Fitting a small helical binder to a YdhG-like protein

How do you grip a surface that is both oily and charged? This site on a YdhG-like domain-containing protein from Alphaproteobacteria mixes valines, a proline and a tryptophan with arginines, lysines and aspartates. A binder has to cover the nonpolar groups while compensating the charged ones for any water it pushes away.

The target sequence: MADLPTETLAVVQELSALIRAAHPGLVEGIKWNAPSFALDGTDLVTLGLQRDGTARLVLHRGAKAKDNSDFRFDDPDGLADWPAPDRGVVVIKNSTEMAAKAEPLVAMVRRWVGA

The starting design, an 81-residue minibinder: NAEEEEILREDIEDLLEIIENLMREMKDEGDEAALAAAKELYRMVKGLRPSEFNSRTLRRLFNKFYNRGFHELADATLLFL

The predicted pose of the binder on its target:
């Protein structure tokens, strides 16, 4: 039986559905004890569930080291924090924020996985 | 406060568990360089006080391992950023 807050679980389930809809080739699995979505064997999106009731959507380009000096991805809506040009973190605090961000998040994820 | 510190201690334990799982995979694959880096990250996280488990520290840890090419270890910190 899951010990996660009901609202947080619902947000993660909604994020999962959003990600699955972004590209038919995405394969859902587990990475870092969390739902993760891979395209052509490379994990690109991983969800985090935090004890403080927040969910995180992590944009990354897989486990293997790559030369990313030329990689660029625009975030004009400021949806994510970018500790690196190819690593973004979107924080979703609750269901209200999920609803508000759903449409631009779908667009962002589609661009991310198509990049 | 004490409630916030408890949550942060539990988050530290969650990250340590993720690192432990990565260490097992790296050991099974024979990746000694990655395993050594994972042990280093483990020690740094294990030594954190709750007040230090914050976005500034996590971003610094991310950068340290990301810039060394240990992307999977760096990425583990992103779930808590």
């Amino acid at each position: 039986m899951a010990d996660l807050p009901t609202e947080t679980l619902a947000v993660v389930q909604e994020l999962s559905a959003l990600i699955r809809a972004a590209h038919p080739g995405l394969v859902e699995g587990i990475k870092w004890n969390a739902p993760s979505f891979a395209l052509d064997g490379t994990d690109l999106v991983t969800l985090g569930l935090q004890r403080d009731g927040t969910a995180r959507l992590v944009l990354h380009r897989g486990a293997k080291a790559k030369d990313n000096s030329d990689f660029r991805f625009d975030d004009p809506d400021g949806l994510a924090d970018w500790p690196a040009p190819d690593r973004g973190v979107v924080v979703i605090k609750n269901s209200t924020e999920m609803a508000a961000k759903a449409e631009p998040l779908v667009a962002m994820v589609r661009r991310w996985v198509g990049a | 406060n004490a409630e916030e510190e408890e949550i942060l201690r539990e988050d530290i334990e969650d990250l340590l568990e993720i690192i432990e799982n990565l260490m097992r995979e790296m050991k099974d694959e024979g990746d000694e360089a990655a395993l050594a880096a994972a042990k280093e990250l483990y020690r740094m996280v294990k030594g954190l006080r709750p007040s230090e488990f914050n976005s500034r520290t996590l971003r610094r840890l991310f950068n340290k391992f990301y810039n060394r090419g240990f992307h999977e270890l760096a990425d583990a910190t992103l779930l808590f950023l």

Every structure here is computed, and every effect on binding is a model's judgment of the predicted interface, with nothing measured. Each design is made from, and compared with, the best one so far, which we call the reference.

Binder Glu10, on helix 1, lies against target Arg51 and forms a salt bridge with it. Would E10M be a gain or a loss for binding? Neither one, by the prediction. Met10 still touches Arg51, so the charge pairing here appears dispensable. The starting design remains the reference.

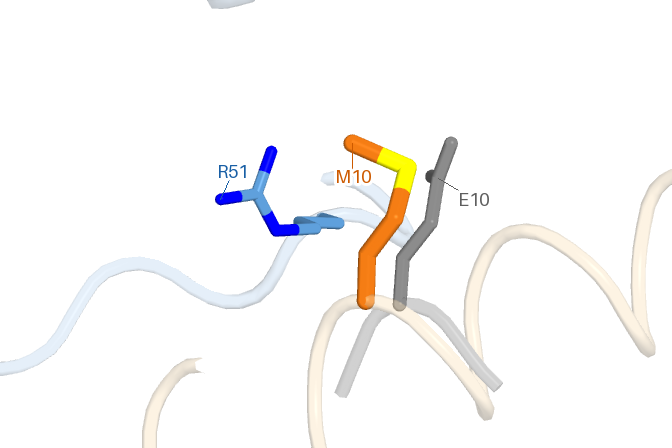
E10M beside target Arg51, with the old side chain in gray, the new one in orange and target residues in blue. Each close-up shows one of several predicted models, with close polar atoms joined by dashes; a bond that most other predictions lack is treated as absent in the text.

E10D shortens that same partner of target Arg51 while keeping its charge. Does predicted binding drop? No, it holds steady. Asp10 keeps the contact but loses the salt bridge, again suggesting that this bridge adds little.

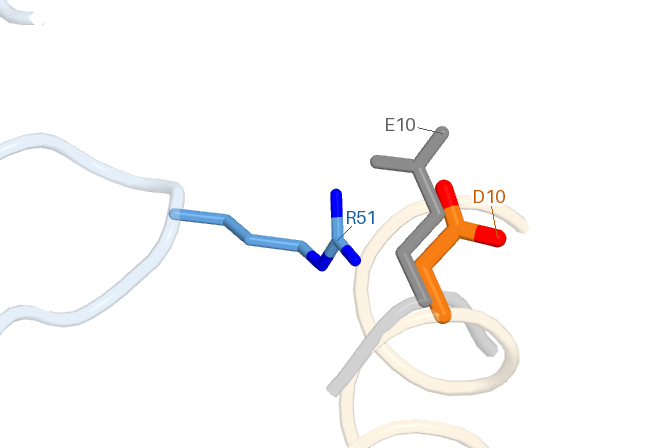
E10D beside target Arg51.

On helix 4, binder His71 touches target Ala65 and hydrogen bonds to Arg87, while binder Leu78 rests on target Val58, Arg87 and Val89. Would H71F with L78W hurt how the binder sticks? Yes, it's predicted to hurt. Phe71 meets target Lys64, Ala65 and Arg87, and Trp78 trades Val58 and Arg87 for Pro83. Tryptophan may be too bulky for the leucine's place, though this pair cannot separate the two mutations.

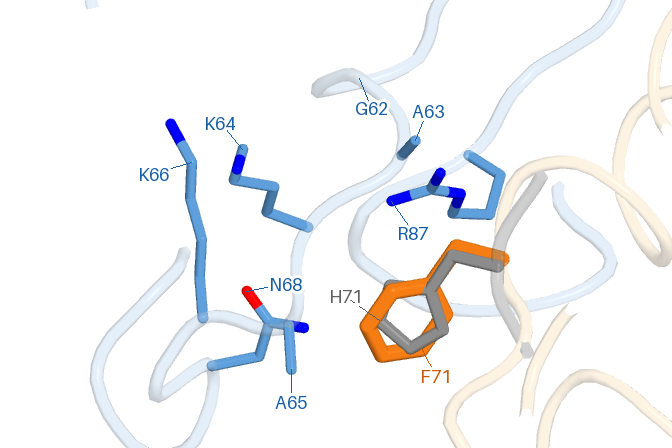
H71F near target Lys64, Ala65 and Arg87.

Binder Asp75, also on helix 4, touches target Trp32 and makes a salt bridge with Arg87. Does D75S hurt binding? No, it is predicted to help, and this becomes the reference. Ser75 keeps the Trp32 contact and hydrogen bonds to Arg87, while binder Ala76 now reaches Trp32 too. Perhaps stripping water from a carboxylate beside the tryptophan costs more than the salt bridge repays.

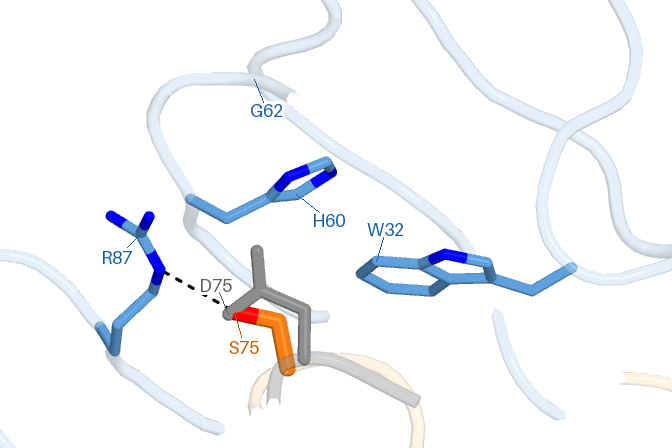
D75S among target Trp32, His60 and Arg87.

Binder Glu72, on helix 4, pairs with target Lys31 and touches Trp32 and Ala63, and binder Glu10 still pairs with target Arg51. Is binding better after E10Q and E72K, or not? It is predicted to be far worse. Gln10 hydrogen bonds to Arg51, but Lys72 holds only Ala63, and binder Ser75 and Ala76 lose target Trp32. Since position 10 has already tolerated losing its charge, the likelier cause is a lysine placed near the target's own Lys31.

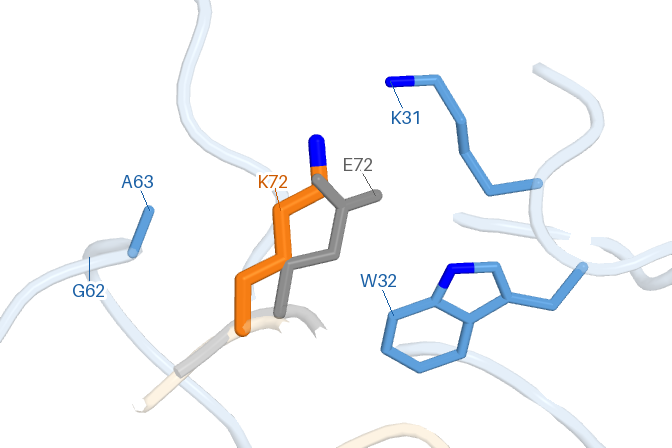
E72K near target Lys31, Trp32 and Ala63.

On helix 1 of the reference, Asp11 forms a salt bridge with target Arg51, and binder Asn21 hydrogen bonds to target Asn33. Were the binder to carry D11Q and N21Y, how would it fare? Likely on par with the reference. Gln11 touches Arg51 and hydrogen bonds to its backbone, while Tyr21 finds no lasting partner. Neither original interaction looks essential, although opposing effects could cancel.

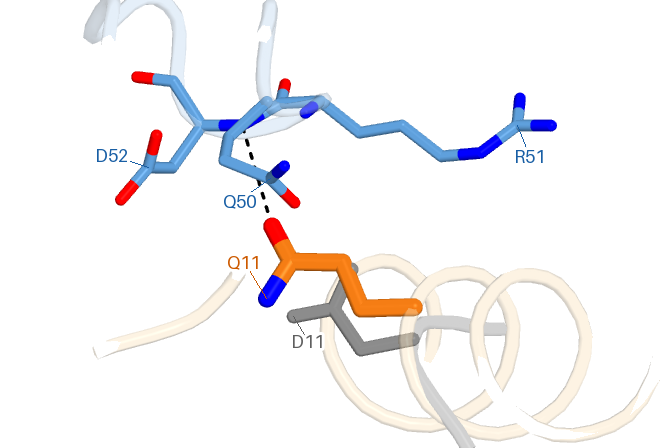
D11Q near target Gln50, Arg51 and Asp52.

Binder Glu10 and Asp11 both offer their charges to target Arg51. Would E10M with D11M be a gain or a loss? A predicted gain, and both join D75S in the reference. The methionines lie against Arg51, Met11 also reaches target Gln50, and binder Ile7 and Asp14 settle against the arginine. Flexible nonpolar chains may suit its hydrocarbon stem while Asp14 answers its charge. E10M alone was neutral earlier, which points to Met11 or the combination.

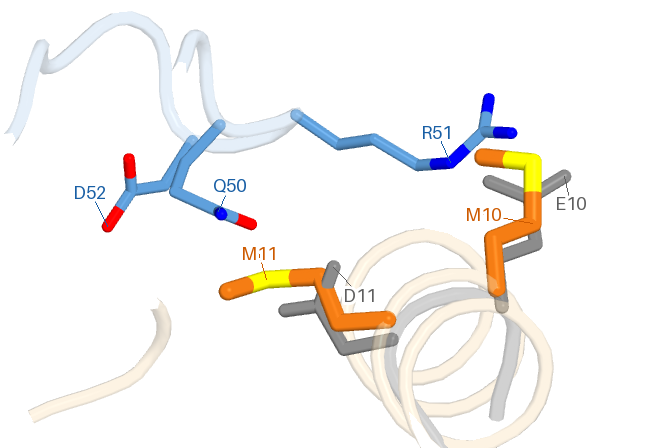
E10M and D11M around target Gln50, Arg51 and Asp52.

Now judge M10W with M11N, replacing the methionines that cover target Arg51 and Gln50. Does binding drop? Yes, the model says it does. Trp10 still touches Arg51, but Asn11 only grazes the two target residues, and binder Asp14 sits less snugly against the arginine. A short polar chain at position 11 probably gives too little coverage, though the tryptophan may contribute.

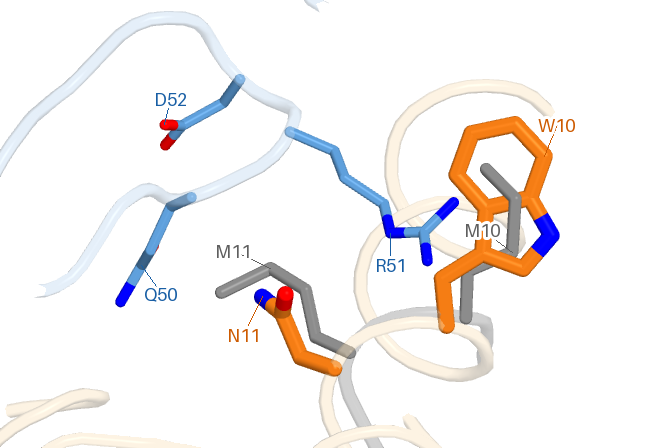
M10W and M11N near target Gln50, Arg51 and Asp52.

Binder Ile18, on helix 1, leans on target Trp32, and the binder's terminal Leu81 hydrogen bonds through its backbone to target Arg56. Would I18R with L81I weaken the grip? Yes, the predicted loss is large. Arg18 still touches Trp32 and bonds to its backbone, while Ile81 loses the Arg56 bond and hardly meets the target. Charge beside the tryptophan or a loosened chain end could be responsible, and new polar contacts elsewhere do not compensate.

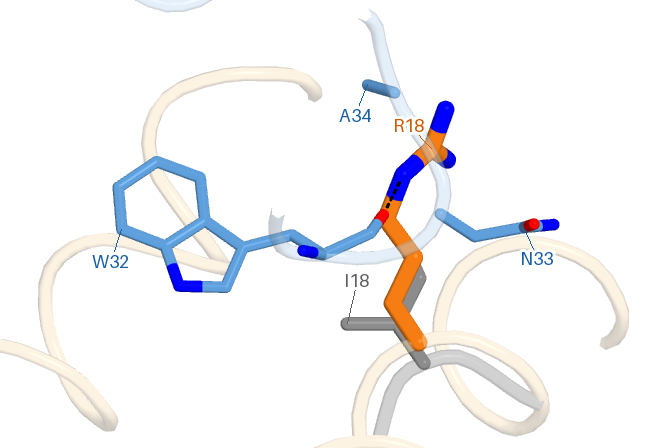
I18R near target Trp32 and Asn33.

Binder His71 contacts target Ala65 and Arg87, and binder Phe80, at the end of helix 4, rests on target Gln50. Do H71R and F80W hurt binding? No, predicted binding is essentially unchanged. Arg71 exchanges the histidine's partners for target Asn68 and a salt bridge with Asp86, and Trp80 adds a hydrogen bond to Gln50. Gains and losses may simply balance, and the reference stays.

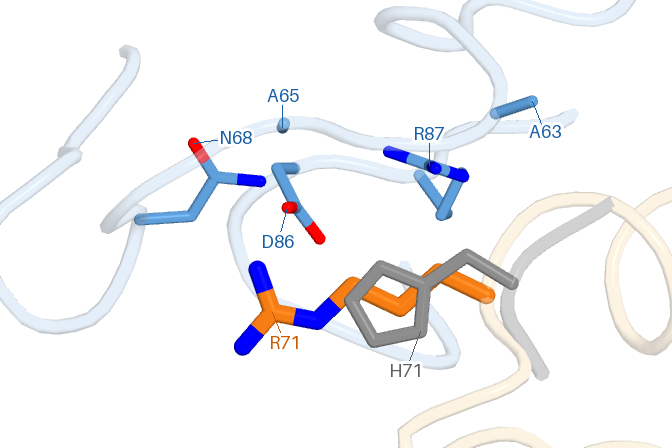
H71R near target Asn68, Asp86 and Arg87.

Binder Asn63, on helix 3, only brushes target Pro83. Is binding better after N63T together with F80W, at the ring facing target Gln50? Not better, but unchanged in the prediction. Thr63 makes no consistent contact, and Trp80 again hydrogen bonds to Gln50. Position 80 seems to accept a larger ring without clear profit from the extra bond.

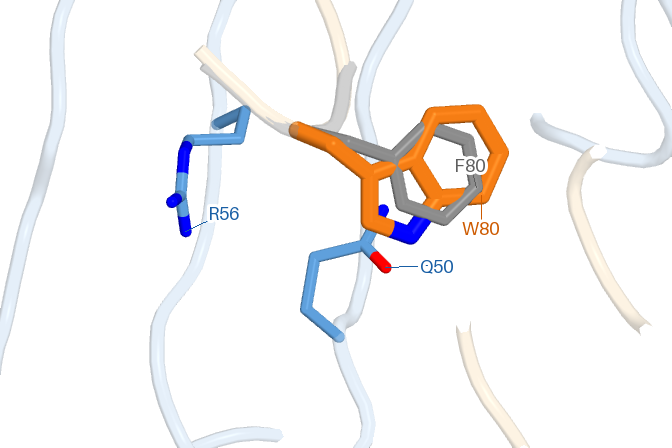
F80W near target Gln50 and Arg56.

Binder Met11 covers target Gln50 and Arg51, while Gly69, in a binder loop, scarcely reaches target Ala65. How would a design with M11I and G69Y fare? Likely far worse than the reference. The model cannot place this binder reliably, so there are no contacts to explain the result. The loop may need glycine's flexibility, or branched isoleucine may fit poorly at position 11.

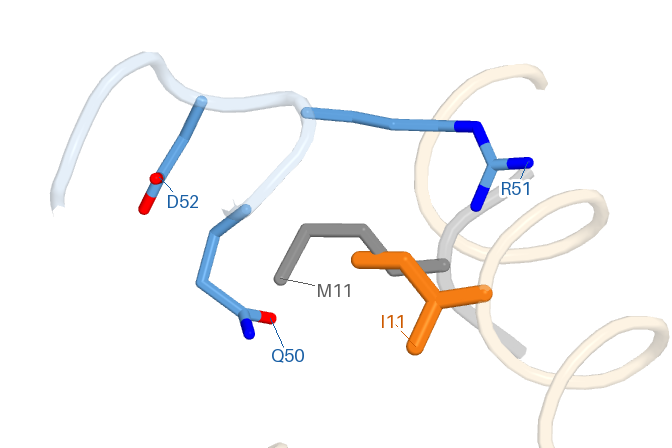
M11I near target Gln50, Arg51 and Asp52.

Binder Phe62, on helix 3, lies across target Pro83, Ala84 and Arg87, and binder Phe80 meets target Gln50. Would F62L with F80E be a gain or a loss? A large predicted loss, with no dependable arrangement of the complex. Removing both rings plausibly takes away too much contact surface, but their separate shares are unknown.

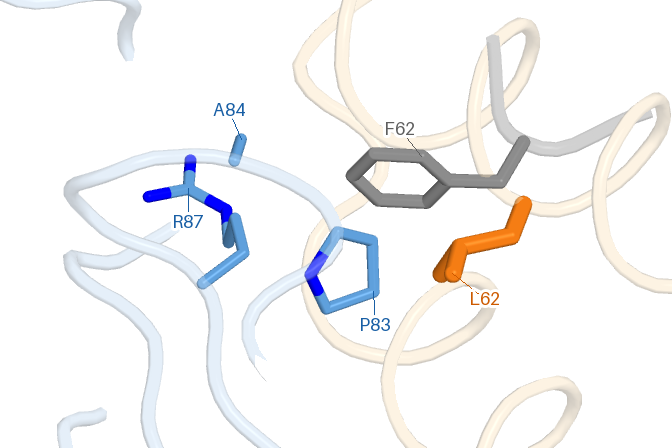
F62L laid onto the earlier design's pose, near target Pro83, Ala84 and Arg87.

Binder Leu79, on helix 4, touches target Trp32 and Val58, and its backbone bonds to Gln50. Consider L79E with F62I, at the ring over target Pro83, Ala84 and Arg87. Does predicted binding drop? Yes, steeply, and the binder's placement is again uncertain. Burying an acid among nonpolar groups should be costly, though losing Phe62 could matter as much.

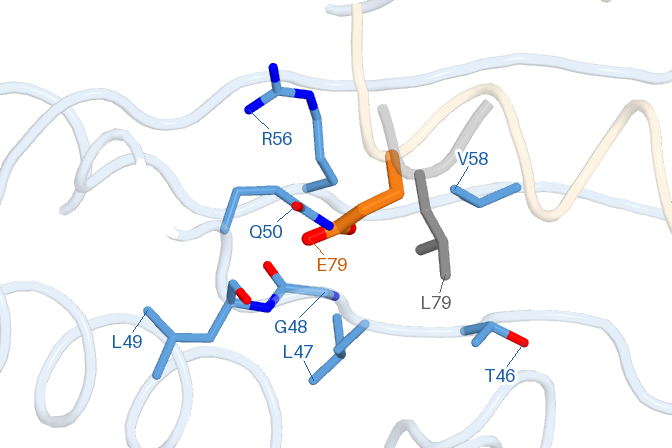
L79E laid onto the earlier design's pose, near target Gln50, Arg56 and Val58.

In the reference, binder Leu78 nestles against target Val58, Pro83 and Arg87. Would L78Y hurt how the binder sticks? Yes, it's predicted to hurt badly. Tyr78 keeps those partners, adds target Gly88 and Val89, and hydrogen bonds to the Arg87 backbone, so its own contacts do not explain the loss. Elsewhere, binder Met11 loses target Gln50 and binder Glu72 loses target Trp32. A large ring here may disturb how the whole binder sits, which would also fit the design containing L78W.

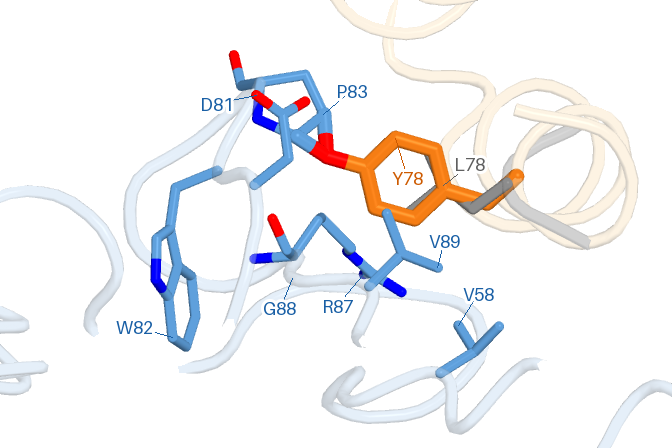
L78Y among target Val58, Pro83, Arg87, Gly88 and Val89.

I18F puts an aromatic ring where binder Ile18 meets target Trp32. Does it hurt binding? Yes, severely, according to the model. Phe18 still touches Trp32, but binder Ala76 no longer does, and binder Asn21 loses its bond to target Asn33. Together with the I18R design, this suggests that shape matters beside the tryptophan and that being nonpolar is not enough.

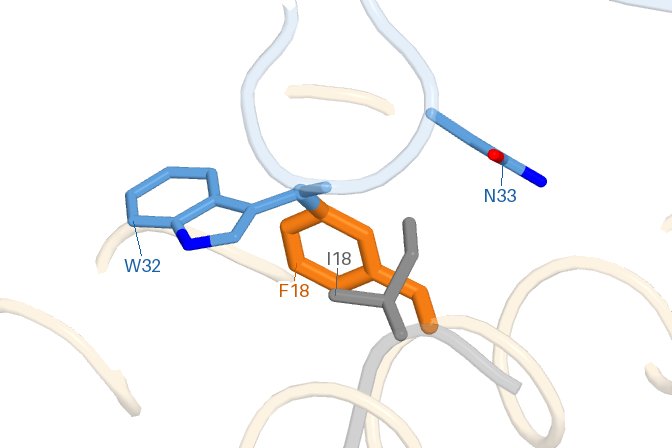
I18F beside target Trp32 and Asn33.

Binder Ala76 and Leu79 both touch target Trp32, with the leucine also reaching Val58. Is binding better after A76E and L79N, or not? It is computed to be far worse. Glu76 hydrogen bonds to Trp32 and the Asn79 backbone bonds to target Gln50 and Arg56, but the nonpolar contacts of both positions vanish. Binder Glu72 and Ser75 also stop lying against the tryptophan. Hydrogen bonds seem a poor substitute for close packing here.

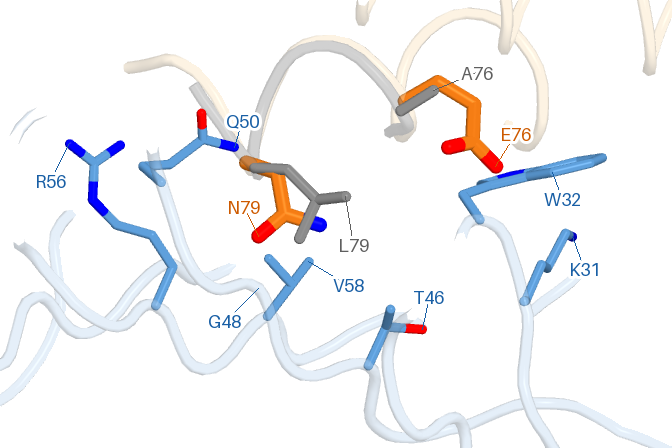
A76E and L79N near target Trp32, Gln50, Arg56 and Val58.

Binder Ile7, on helix 1, touches target Arg51, while binder His71 meets target Ala65 and hydrogen bonds to Arg87. Were the binder to carry I7M and H71F, how would it fare? Likely better than the reference, which it replaces. Met7 reaches target Asp52 as well as Arg51, and Phe71 lies against target Lys64, Ala65 and Arg87. Either could help by covering more surface. H71F also appeared in the losing pair with L78W, which makes that tryptophan the stronger suspect.

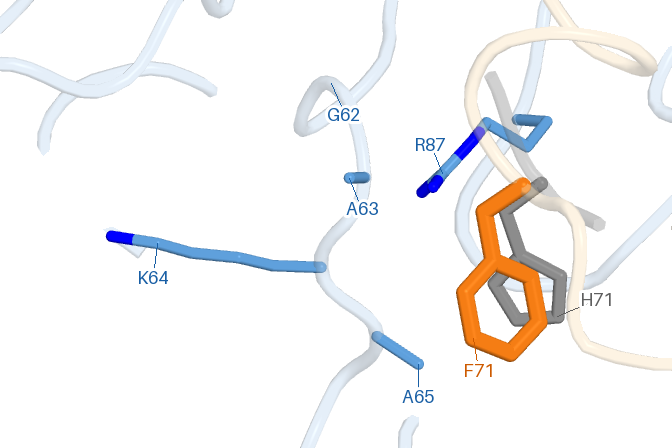
H71F among target Ala63, Lys64, Ala65 and Arg87.

Binder Ser75 touches target Trp32 and His60 and hydrogen bonds to Arg87. With S75M, does binding drop? No, it is expected to hold steady, and serine stays. Met75 gives up the hydrogen bond and reaches target Thr46 and Val58, while binder Leu79 loses Val58. The earlier benefit of D75S therefore probably owes more to removing the aspartate than to serine's size or hydroxyl.

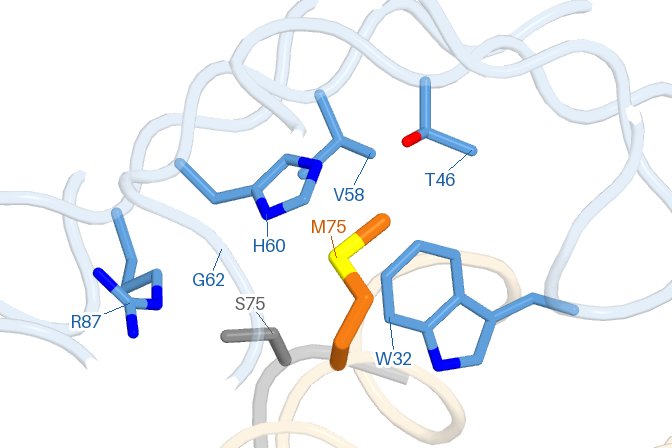
S75M among target Trp32, Thr46, Val58 and His60.

The best design overall carries I7M, E10M, D11M, H71F and D75S. It is predicted to bind far better than the start, with a confidently modelled interface.

Its sequence: NAEEEEMLRMMIEDLLEIIENLMREMKDEGDEAALAAAKELYRMVKGLRPSEFNSRTLRRLFNKFYNRGFFELASATLLFL

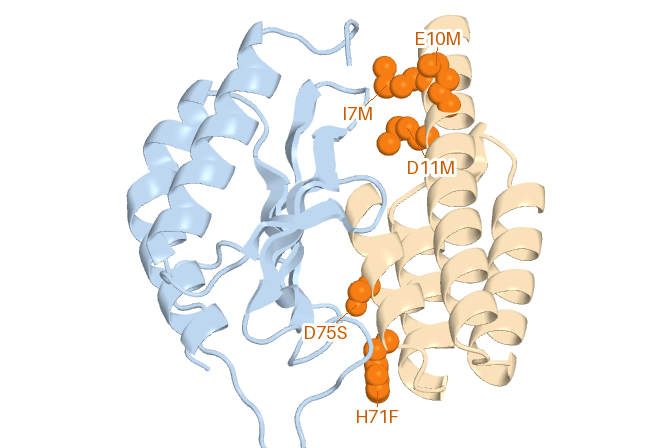
The whole final complex, with the target in pale blue, the binder in pale orange and side chains that differ from the start as orange spheres.

What does this target want from a binder? The predictions favor a closely fitted nonpolar center, with binder Ile18, Leu22, Ala76 and Leu79 around target Trp32, and binder Leu78 and Leu79 over target Val58. Beside it, they favor an uncharged residue at binder position 75, either serine or methionine, and phenylalanines at 62 and 71 against target Arg87 and the nearby loops. Around target Arg51 they favor methionines at binder positions 7, 10 and 11, with Asp14 keeping a salt bridge, although position 10 is permissive. Binder position 72 is best left acidic opposite target Lys31, and binder position 80 accepts phenylalanine or tryptophan.

The clearest things to avoid are phenylalanine at binder position 18 and tyrosine at 78, each a large predicted loss on its own. Paired mutations also warn, less directly, against polar or charged residues at 18, 76 and 79, a positive charge at 72, and giving up Phe62 or Gly69. On this surface, the predictions favor preserving the fit around the target's tryptophan and valines over collecting extra hydrogen bonds and salt bridges.